The binder covers a patch of helix, strand and loop on a CheY-like receiver domain from Alphaproteobacteria, a surface that mixes nonpolar side chains with charged and polar groups. It is a nanobody of 120 residues, numbered sequentially along the chain instead of by an antibody scheme. Every complex here is modelled and every outcome predicted, with nothing measured.

Target sequence: MTKSALKGRRILVVEDEYMLADELRTQLSDAGAVVLGPVPSVEQAIALIRQLDKIDWAILDINLGGEFAYPVADLLMDRNTPFVFSTGYVDAALPPRFADIPRCEKPINVDAVAQALG

Starting binder: QWQLVESGGGLVQAGGSLRLSCTASGFSISDYNMGWYRQTAGNEREWVALIKTDGTTYYADSVKGRFTISRDNAKNTVYLQMNSLKPEDTAVYYCTARRISSLLLLVRYWGQGTPVTVSS

Predicted starting complex, target first:
């Protein structure tokens, strides 16, 4: 599977750590994706999602500066938007309604994203 | 092409029981995590229960101990056994199927709903 699968794909990044968000944006953009955001907070993520017609995939940090991203996840699920939870170290149990949502340790590998989309 | 069809809803007295069924056509539920949501008028849909492909079950706190989700892959059907029903369980109940690949793909289907009324 090649990085060409990301070309033209609209990928939302919700991540409060600037360096991680910028690195991911750069990798996705270099692969031809349209990066939506990055946005660092629940409030900004919800506002952006409501403005957008099409989101192909989302990468969602569980903890956004001490605030859990679960309301963003609920909105993405309501819109049938695929997403993954991203975490630096997984210690907290997810609410049971998300028990089947994938969790990935940071940093997320851009090649794995290309494979999932392709 | 695909459908999820719920059945088994109706009117029941508080303290009673109902069993909801949801039968899929056009796809096999064996590849899908199955779940139930419910909705009252003017409110957002509330998650009720989830059963994964491996049979592991999860419940909302409001129904734990009273509701049981199960699946019969051979009949392509998922069930919600609802015991000790309360008036606050009154809602339209929706079946859902979703598959989330390890590579971040989500496929999700919804049924049309079956109404449940619990009278006091």
């Amino acid at each position: 599977m090649t990085k060409s699968a990301l070309k033209g794909r609209r990928i939302l990044v919700v991540e409060d750590e600037y360096m991680l968000a910028d690195e991911l944006r750069t990798q996705l953009s270099d692969a031809g994706a349209v990066v939506l955001g990055p946005v660092p907070s629940v409030e900004q993520a919800i506002a952006l999602i409501r403005q957008l017609d099409k989101i192909d995939w989302a990468i969602l940090d569980i903890n956004l500066g001490g605030e859990f991203a679960y309301p963003v996840a609920d909105l993405l699920m309501d819109r049938n938007t695929p997403f993954v939870f991203s975490t630096g170290y997984v210690d907290a149990a997810l609410p049971p309604r998300f028990a089947d949502i994938p969790r990935c340790e940071k940093p997320i590998n851009v090649d794995a994203v290309a494979q999932a989309l392709g | 092409q695909w459908q999820l069809v719920e059945s088994g809803g109706g009117l029941v007295q508080a303290g009673g029981s109902l069993r909801l069924s949801c039968t899929a056509s056009g796809f096999s539920i064996s590849d899908y995590n199955m779940g139930w949501y419910r909705q009252t008028a003017g409110n957002e849909r509330e998650w009720v229960a989830l059963i994964k492909t491996d049979g592991t079950t999860y419940y909302a706190d409001s129904v734990k101990g009273r509701f049981t989700i199960s699946r019969d892959n051979a009949k392509n059907t998922v069930y919600l056994q609802m015991n000790s029903l309360k008036p606050e369980d009154t809602a339209v109940y929706y079946c859902t199927a979703r598959r989330i690949s390890s590579l971040l793909l989500l496929v999700r289907y919804w049924g049309q709903g079956t109404p449940v009324t619990v009278s006091s």

Mutations are always in the binder, and each variant is built on and compared with the incumbent, the best design so far.

Leu50 in CDR2 grazes target Pro96, Ala99 and Asp100. Is it correct to say that mutating leucine 50 to arginine improves on the starting design?

Result: No, it is predicted to underperform, and the start remains the incumbent. No reliable pose emerges, but arginine may be too long for this spot despite the nearby acid.

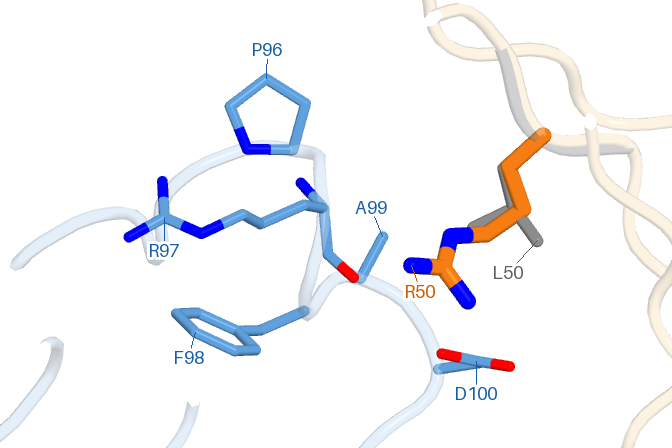
Leucine 50 to arginine, overlaid on the earlier pose, with the old side chain gray, the new one orange and target Pro96 through Asp100 blue. Only one of the repeated predictions is pictured each time, with dashes for its possible hydrogen bonds; the text counts only contacts that most of the models share.

Tyr58 in CDR2 rests against target Pro96 and Ala99, while Leu103 in CDR3 brushes target Ala116. Could tyrosine 58 to aspartate, with leucine 103 to arginine, boost affinity?

Result: No, predicted binding falls, and both are dropped. The binder's placement is uncertain. Losing the ring against proline is a plausible cost, though the mutations cannot be judged separately.

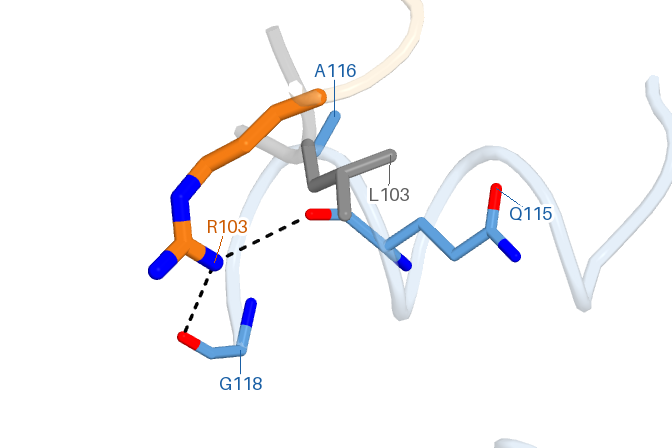
Leucine 103 to arginine, with target Gln115, Ala116 and Gly118.

Lys52 in CDR2 skims target Ala99 and Asp100, and Leu105 in CDR3 leans on target Ala116. Would you expect lysine 52 to phenylalanine plus leucine 105 to arginine to loosen the hold?

Result: Yes, the modelled hold loosens, and the incumbent stays. With no dependable structure, both the charge removed near an aspartate and the charge added at a nonpolar contact are suspects.

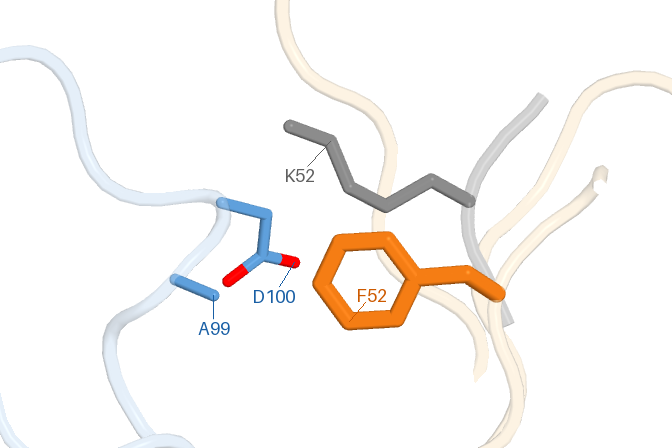
Lysine 52 to phenylalanine, with target Ala99 and Asp100.

Ile100 in CDR3 lies against target Asp100, Ile101 and Pro102, and binder Tyr58 covers target Pro96 and Ala99. Is tyrosine 58 to leucine with isoleucine 100 to arginine worth pursuing?

Result: No, it is predicted to bind worse and is set aside. Its contacts are unresolved, and either mutation could spoil a nonpolar fit.

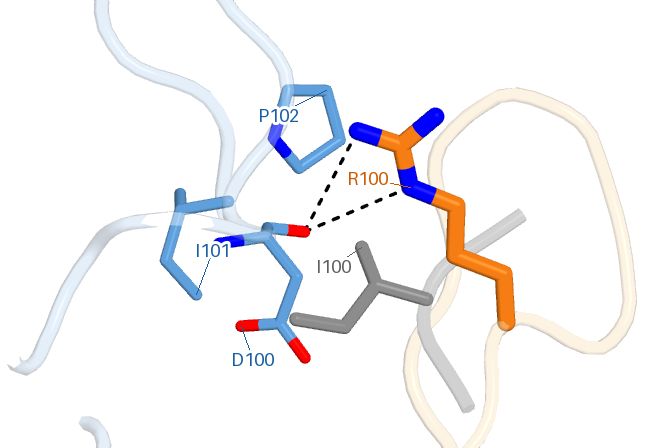
Isoleucine 100 to arginine, with target Asp100, Ile101 and Pro102.

Does tyrosine 58 to methionine alone, replacing that ring over target Pro96 and Ala99, make a weaker binder?

Result: Yes, weaker by prediction, so tyrosine stays. No pose is trustworthy, but a flat ring probably suits proline better than a flexible chain does, consistent with the aspartate and leucine variants.

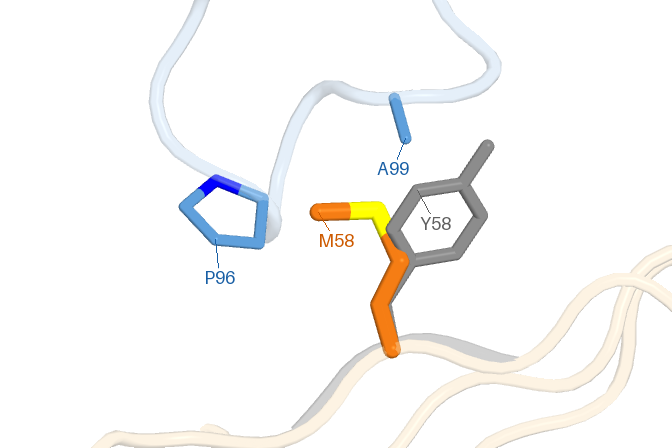
Tyrosine 58 to methionine, overlaid on the earlier pose, with target Pro96 and Ala99.

Arg108 in CDR3 hydrogen-bonds to the backbone of target Met77. Is it correct that arginine 108 to glutamine outperforms the incumbent?

Result: Yes, it is predicted to do so and becomes the incumbent. Glutamine keeps that bond, while in the binder's framework Arg45 gains a salt bridge to target Asp78 and Trp110 a hydrogen bond to target Asn80. The shorter, neutral side chain may let these neighbours settle closer.

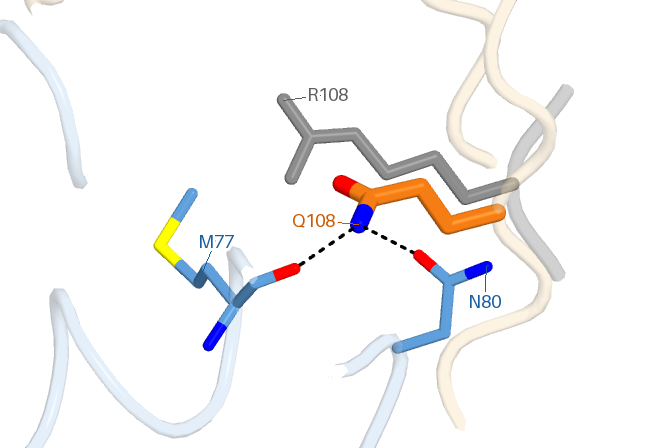
Arginine 108 to glutamine, with target Met77 and Asn80.

Binder Leu103 now sits against target Ala116. Could leucine 103 to arginine alone boost affinity?

Result: No, computed binding drops, and the incumbent stands. Arginine contacts target Gly118 instead, and binder Leu104 leaves target Trp57, suggesting that the loop's nonpolar packing is disturbed in this setting.

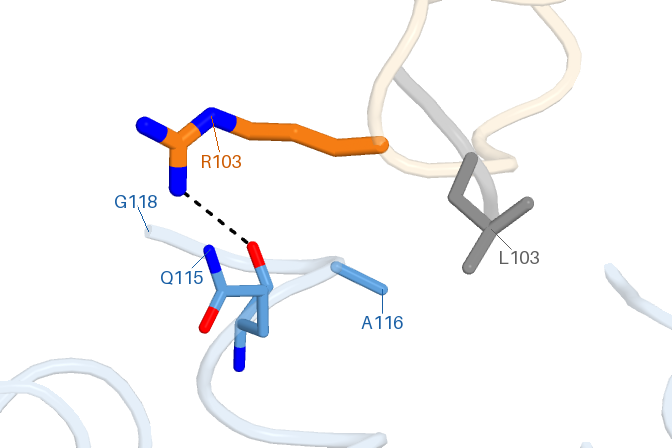
Leucine 103 to arginine, with target Gln115, Ala116 and Gly118.

Binder Ile100 currently rests on target Pro102. Would you expect isoleucine 100 to leucine to loosen the hold?

Result: No, the predicted hold tightens, and leucine is carried forward. It retains the proline contact. Binder Leu106 gains packing against target Asp100 and Ile101, and binder Arg45 bonds to the backbone of target Asp78, though binder Leu104 loses target Trp57. Moving the side chain's branch outward may help CDR3 seat itself.

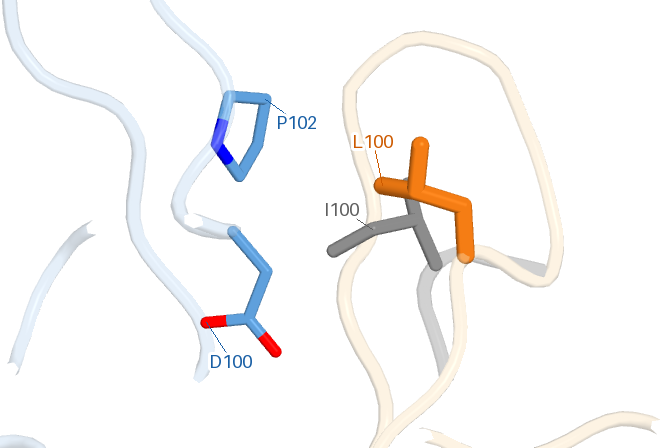
Isoleucine 100 to leucine, with target Asp100 and Pro102.

Binder Gln108 now hydrogen-bonds to the target's Met77 backbone and, through both side chain and backbone, to target Asn80. Is glutamine 108 to threonine worth pursuing?

Result: No, it is predicted to bind far worse, so glutamine stays. The model finds no convincing arrangement. Threonine is polar but probably too short to span the same partners.

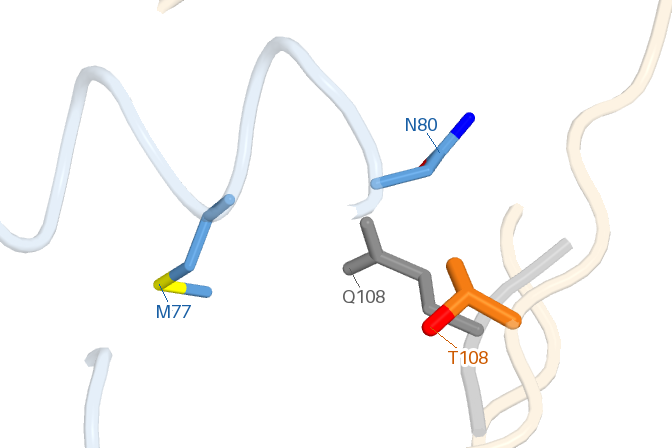
Glutamine 108 to threonine, with target Met77 and Asn80.

Asn33 in CDR1 touches and hydrogen-bonds to target Asp100. Might asparagine 33 to lysine make a weaker binder?

Result: Yes, far weaker in the prediction, and it is discarded. The geometry is left in doubt. Although its charge complements aspartate, lysine may overshoot a site that fits a short amide.

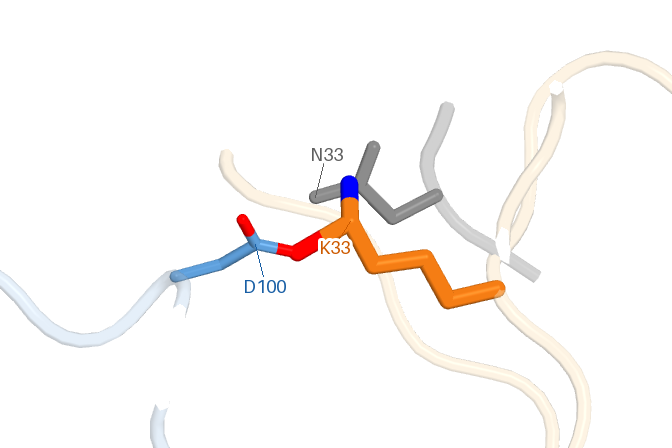
Asparagine 33 to lysine, with target Asp100.

Binder Gln108 bonds to target Met77 and Asn80. Is it fair to say that glutamine 108 to phenylalanine outperforms the incumbent?

Result: No, it underperforms by a wide predicted margin and is not kept. The ring lies against target Met77 and the backbone bond to target Asn80 survives, but the side-chain hydrogen bonds vanish, probably the main cost. Binder Arg45 also loses its bond to the target's Asp78 backbone, and binder Arg98 its contact with target Met77.

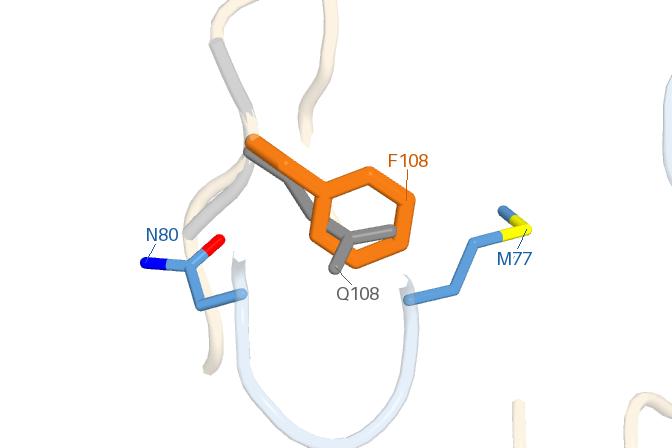
Glutamine 108 to phenylalanine, with target Met77 and Asn80.

Arg98 in CDR3 touches target Met77, bonds to the backbone of target Arg97 and forms a salt bridge with target Asp100. Could arginine 98 to asparagine boost affinity?

Result: No, expected binding falls sharply, and arginine stays. No credible complex is available, but asparagine lacks the reach and charge that those interactions seem to need.

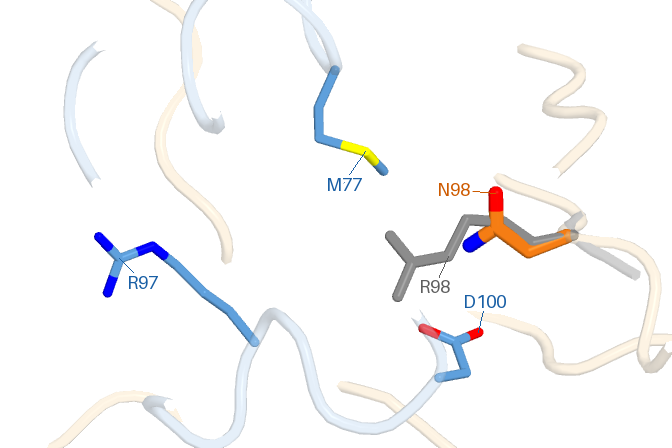
Arginine 98 to asparagine, overlaid on the earlier pose, with target Met77, Arg97 and Asp100.

Binder Arg98 has those same partners, and binder Leu105 nestles against target Pro82 and Leu117. Would you expect arginine 98 to glutamine with leucine 105 to lysine to loosen the hold?

Result: Yes, the predicted hold loosens greatly, and neither is kept. The pose is unsettled. Removing the salt bridge, putting charge on a nonpolar patch, or both could be responsible.

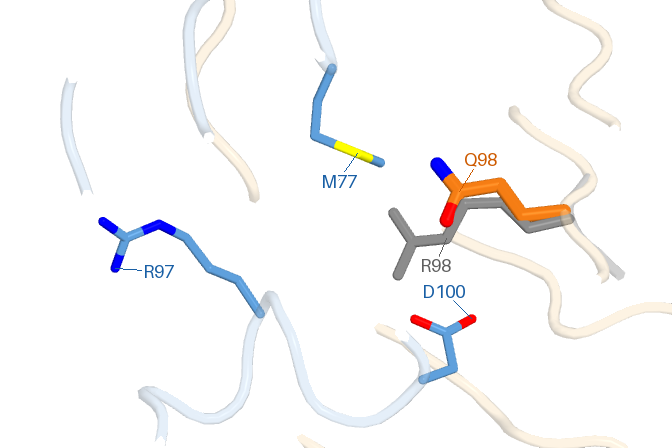
Arginine 98 to glutamine, overlaid on the earlier pose, with target Met77, Arg97 and Asp100.

In CDR3, Ser101 has no lasting target contact, and Leu103 now only grazes target Pro102. Is serine 101 to glutamate with leucine 103 to arginine worth pursuing?

Result: Yes, it is predicted to bind better and becomes the incumbent. Neither new side chain adds a contact, so the interface explains little. An unfavorable approach between binder Glu44 and target Asp78 disappears, but so does some packing by binder Leu104 and Leu105. Arginine 103 fares worse in the earlier variants, so its effect may depend on the accompanying glutamate or on binder Leu100.

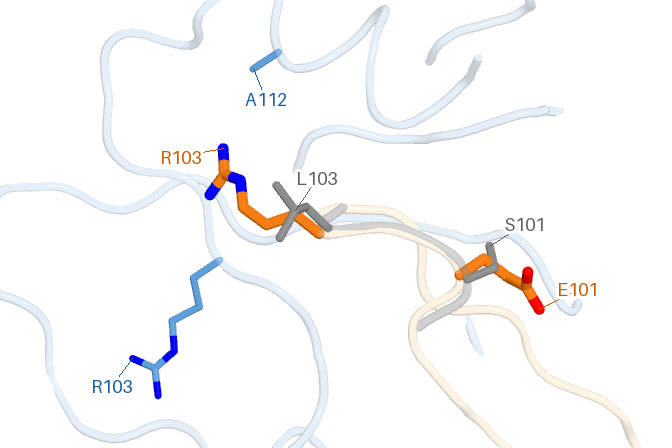
Serine 101 to glutamate and leucine 103 to arginine, with the target's Arg103 and Ala112.

In this incumbent, Gln108 still bonds to target Met77 and Asn80. Does glutamine 108 to phenylalanine make a weaker binder here?

Result: Yes, it is computed to be weaker, and glutamine remains. The ring touches both target residues but hydrogen-bonds to neither. New packing of binder Leu104 against target Ala112 and Val113 apparently cannot compensate.

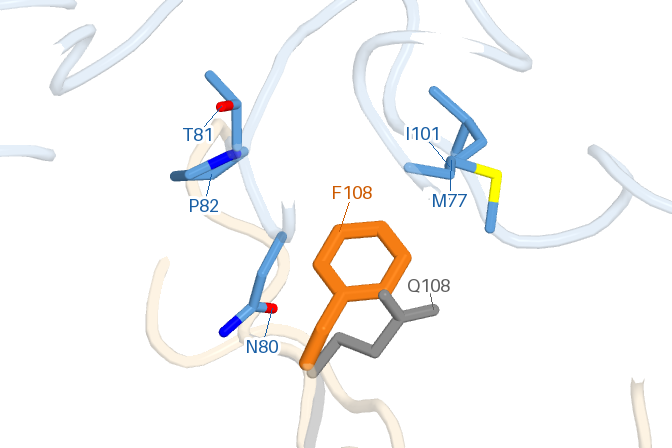
Glutamine 108 to phenylalanine, with target Met77, Asn80, Thr81, Pro82 and Ile101.

Binder Leu105 presses against target Pro82. Is it correct that leucine 105 to glycine outperforms the incumbent?

Result: No, its predicted performance is far worse, so leucine stays. Glycine merely skims the surface around that proline. Binder Leu104 loses target Val84 and Cys104, and binder Gln108 loses its bond to target Met77. Leucine's bulk likely braces the surrounding loop, which glycine would leave more flexible.

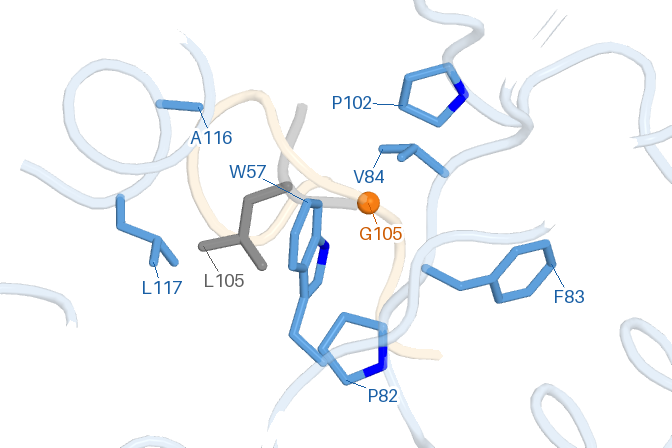
Leucine 105 to glycine, with target residues including Trp57, Pro82, Val84 and Pro102.

Binder Leu100 rests on target Pro102, which binder Arg103 only brushes. Could leucine 100 to tryptophan with arginine 103 to valine boost affinity?

Result: No, modelled binding declines, and the incumbent holds. Tryptophan spreads over target Pro82, Phe83, Ile101 and Pro102 and bonds to the target's Asp100 backbone. Valine touches target Pro102 and bonds through its backbone to target Trp57. However, the pose shifts: binder Ser102 loses its bond to target Ala116, and binder Leu104, while gaining other contacts, loses its bond to target Trp57 and its packing against target Val84. The displacement may outweigh the gains, though neither mutation can be singled out.

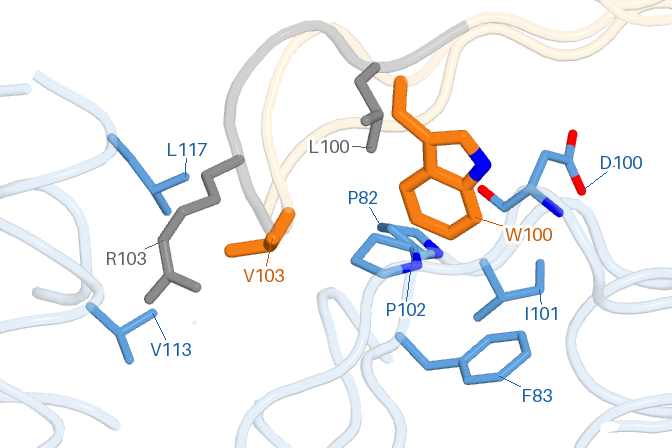
Leucine 100 to tryptophan and arginine 103 to valine, with target residues including Pro82, Phe83, Asp100 and Pro102.

The best design overall combines arginine 108 to glutamine, isoleucine 100 to leucine, serine 101 to glutamate and leucine 103 to arginine. It is predicted to bind far better than the start, with a confidently modelled interface.

Final binder: QWQLVESGGGLVQAGGSLRLSCTASGFSISDYNMGWYRQTAGNEREWVALIKTDGTTYYADSVKGRFTISRDNAKNTVYLQMNSLKPEDTAVYYCTARRLESRLLLVQYWGQGTPVTVSS

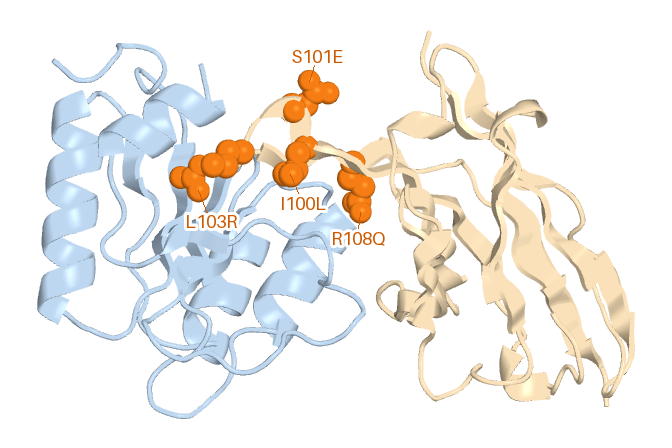
The final complex, with the target pale blue, the binder pale orange and side chains that differ from the start as orange spheres.

Against this target, the predictions favor polar side chains of well-matched length: binder Asn33 and Arg98 at target Asp100, and binder Gln108 linking target Met77 and Asn80. Framework Glu44 and Arg45 add salt bridges to target Arg50 and Asp78, respectively.

For nonpolar contacts, they favor the ring of binder Tyr58 beside Trp47 over target Pro96, and a cluster of CDR3 leucines: Leu100 and Leu106 at target Pro102, Leu105 at target Pro82, and Leu104 at target Val84, Cys104 and Ala116. Charge is accommodated as the binder's Glu101 and Arg103 pair, which scarcely meets the target. The predictions disfavor swapping the amides at binder positions 33 and 108 for the other shapes tried, shortening and neutralizing Arg98, or stripping Tyr58 of its ring or Leu105 of its side chain. Variants that add charge or much greater bulk at the closely packed leucine sites also fare worse, even when new contacts appear.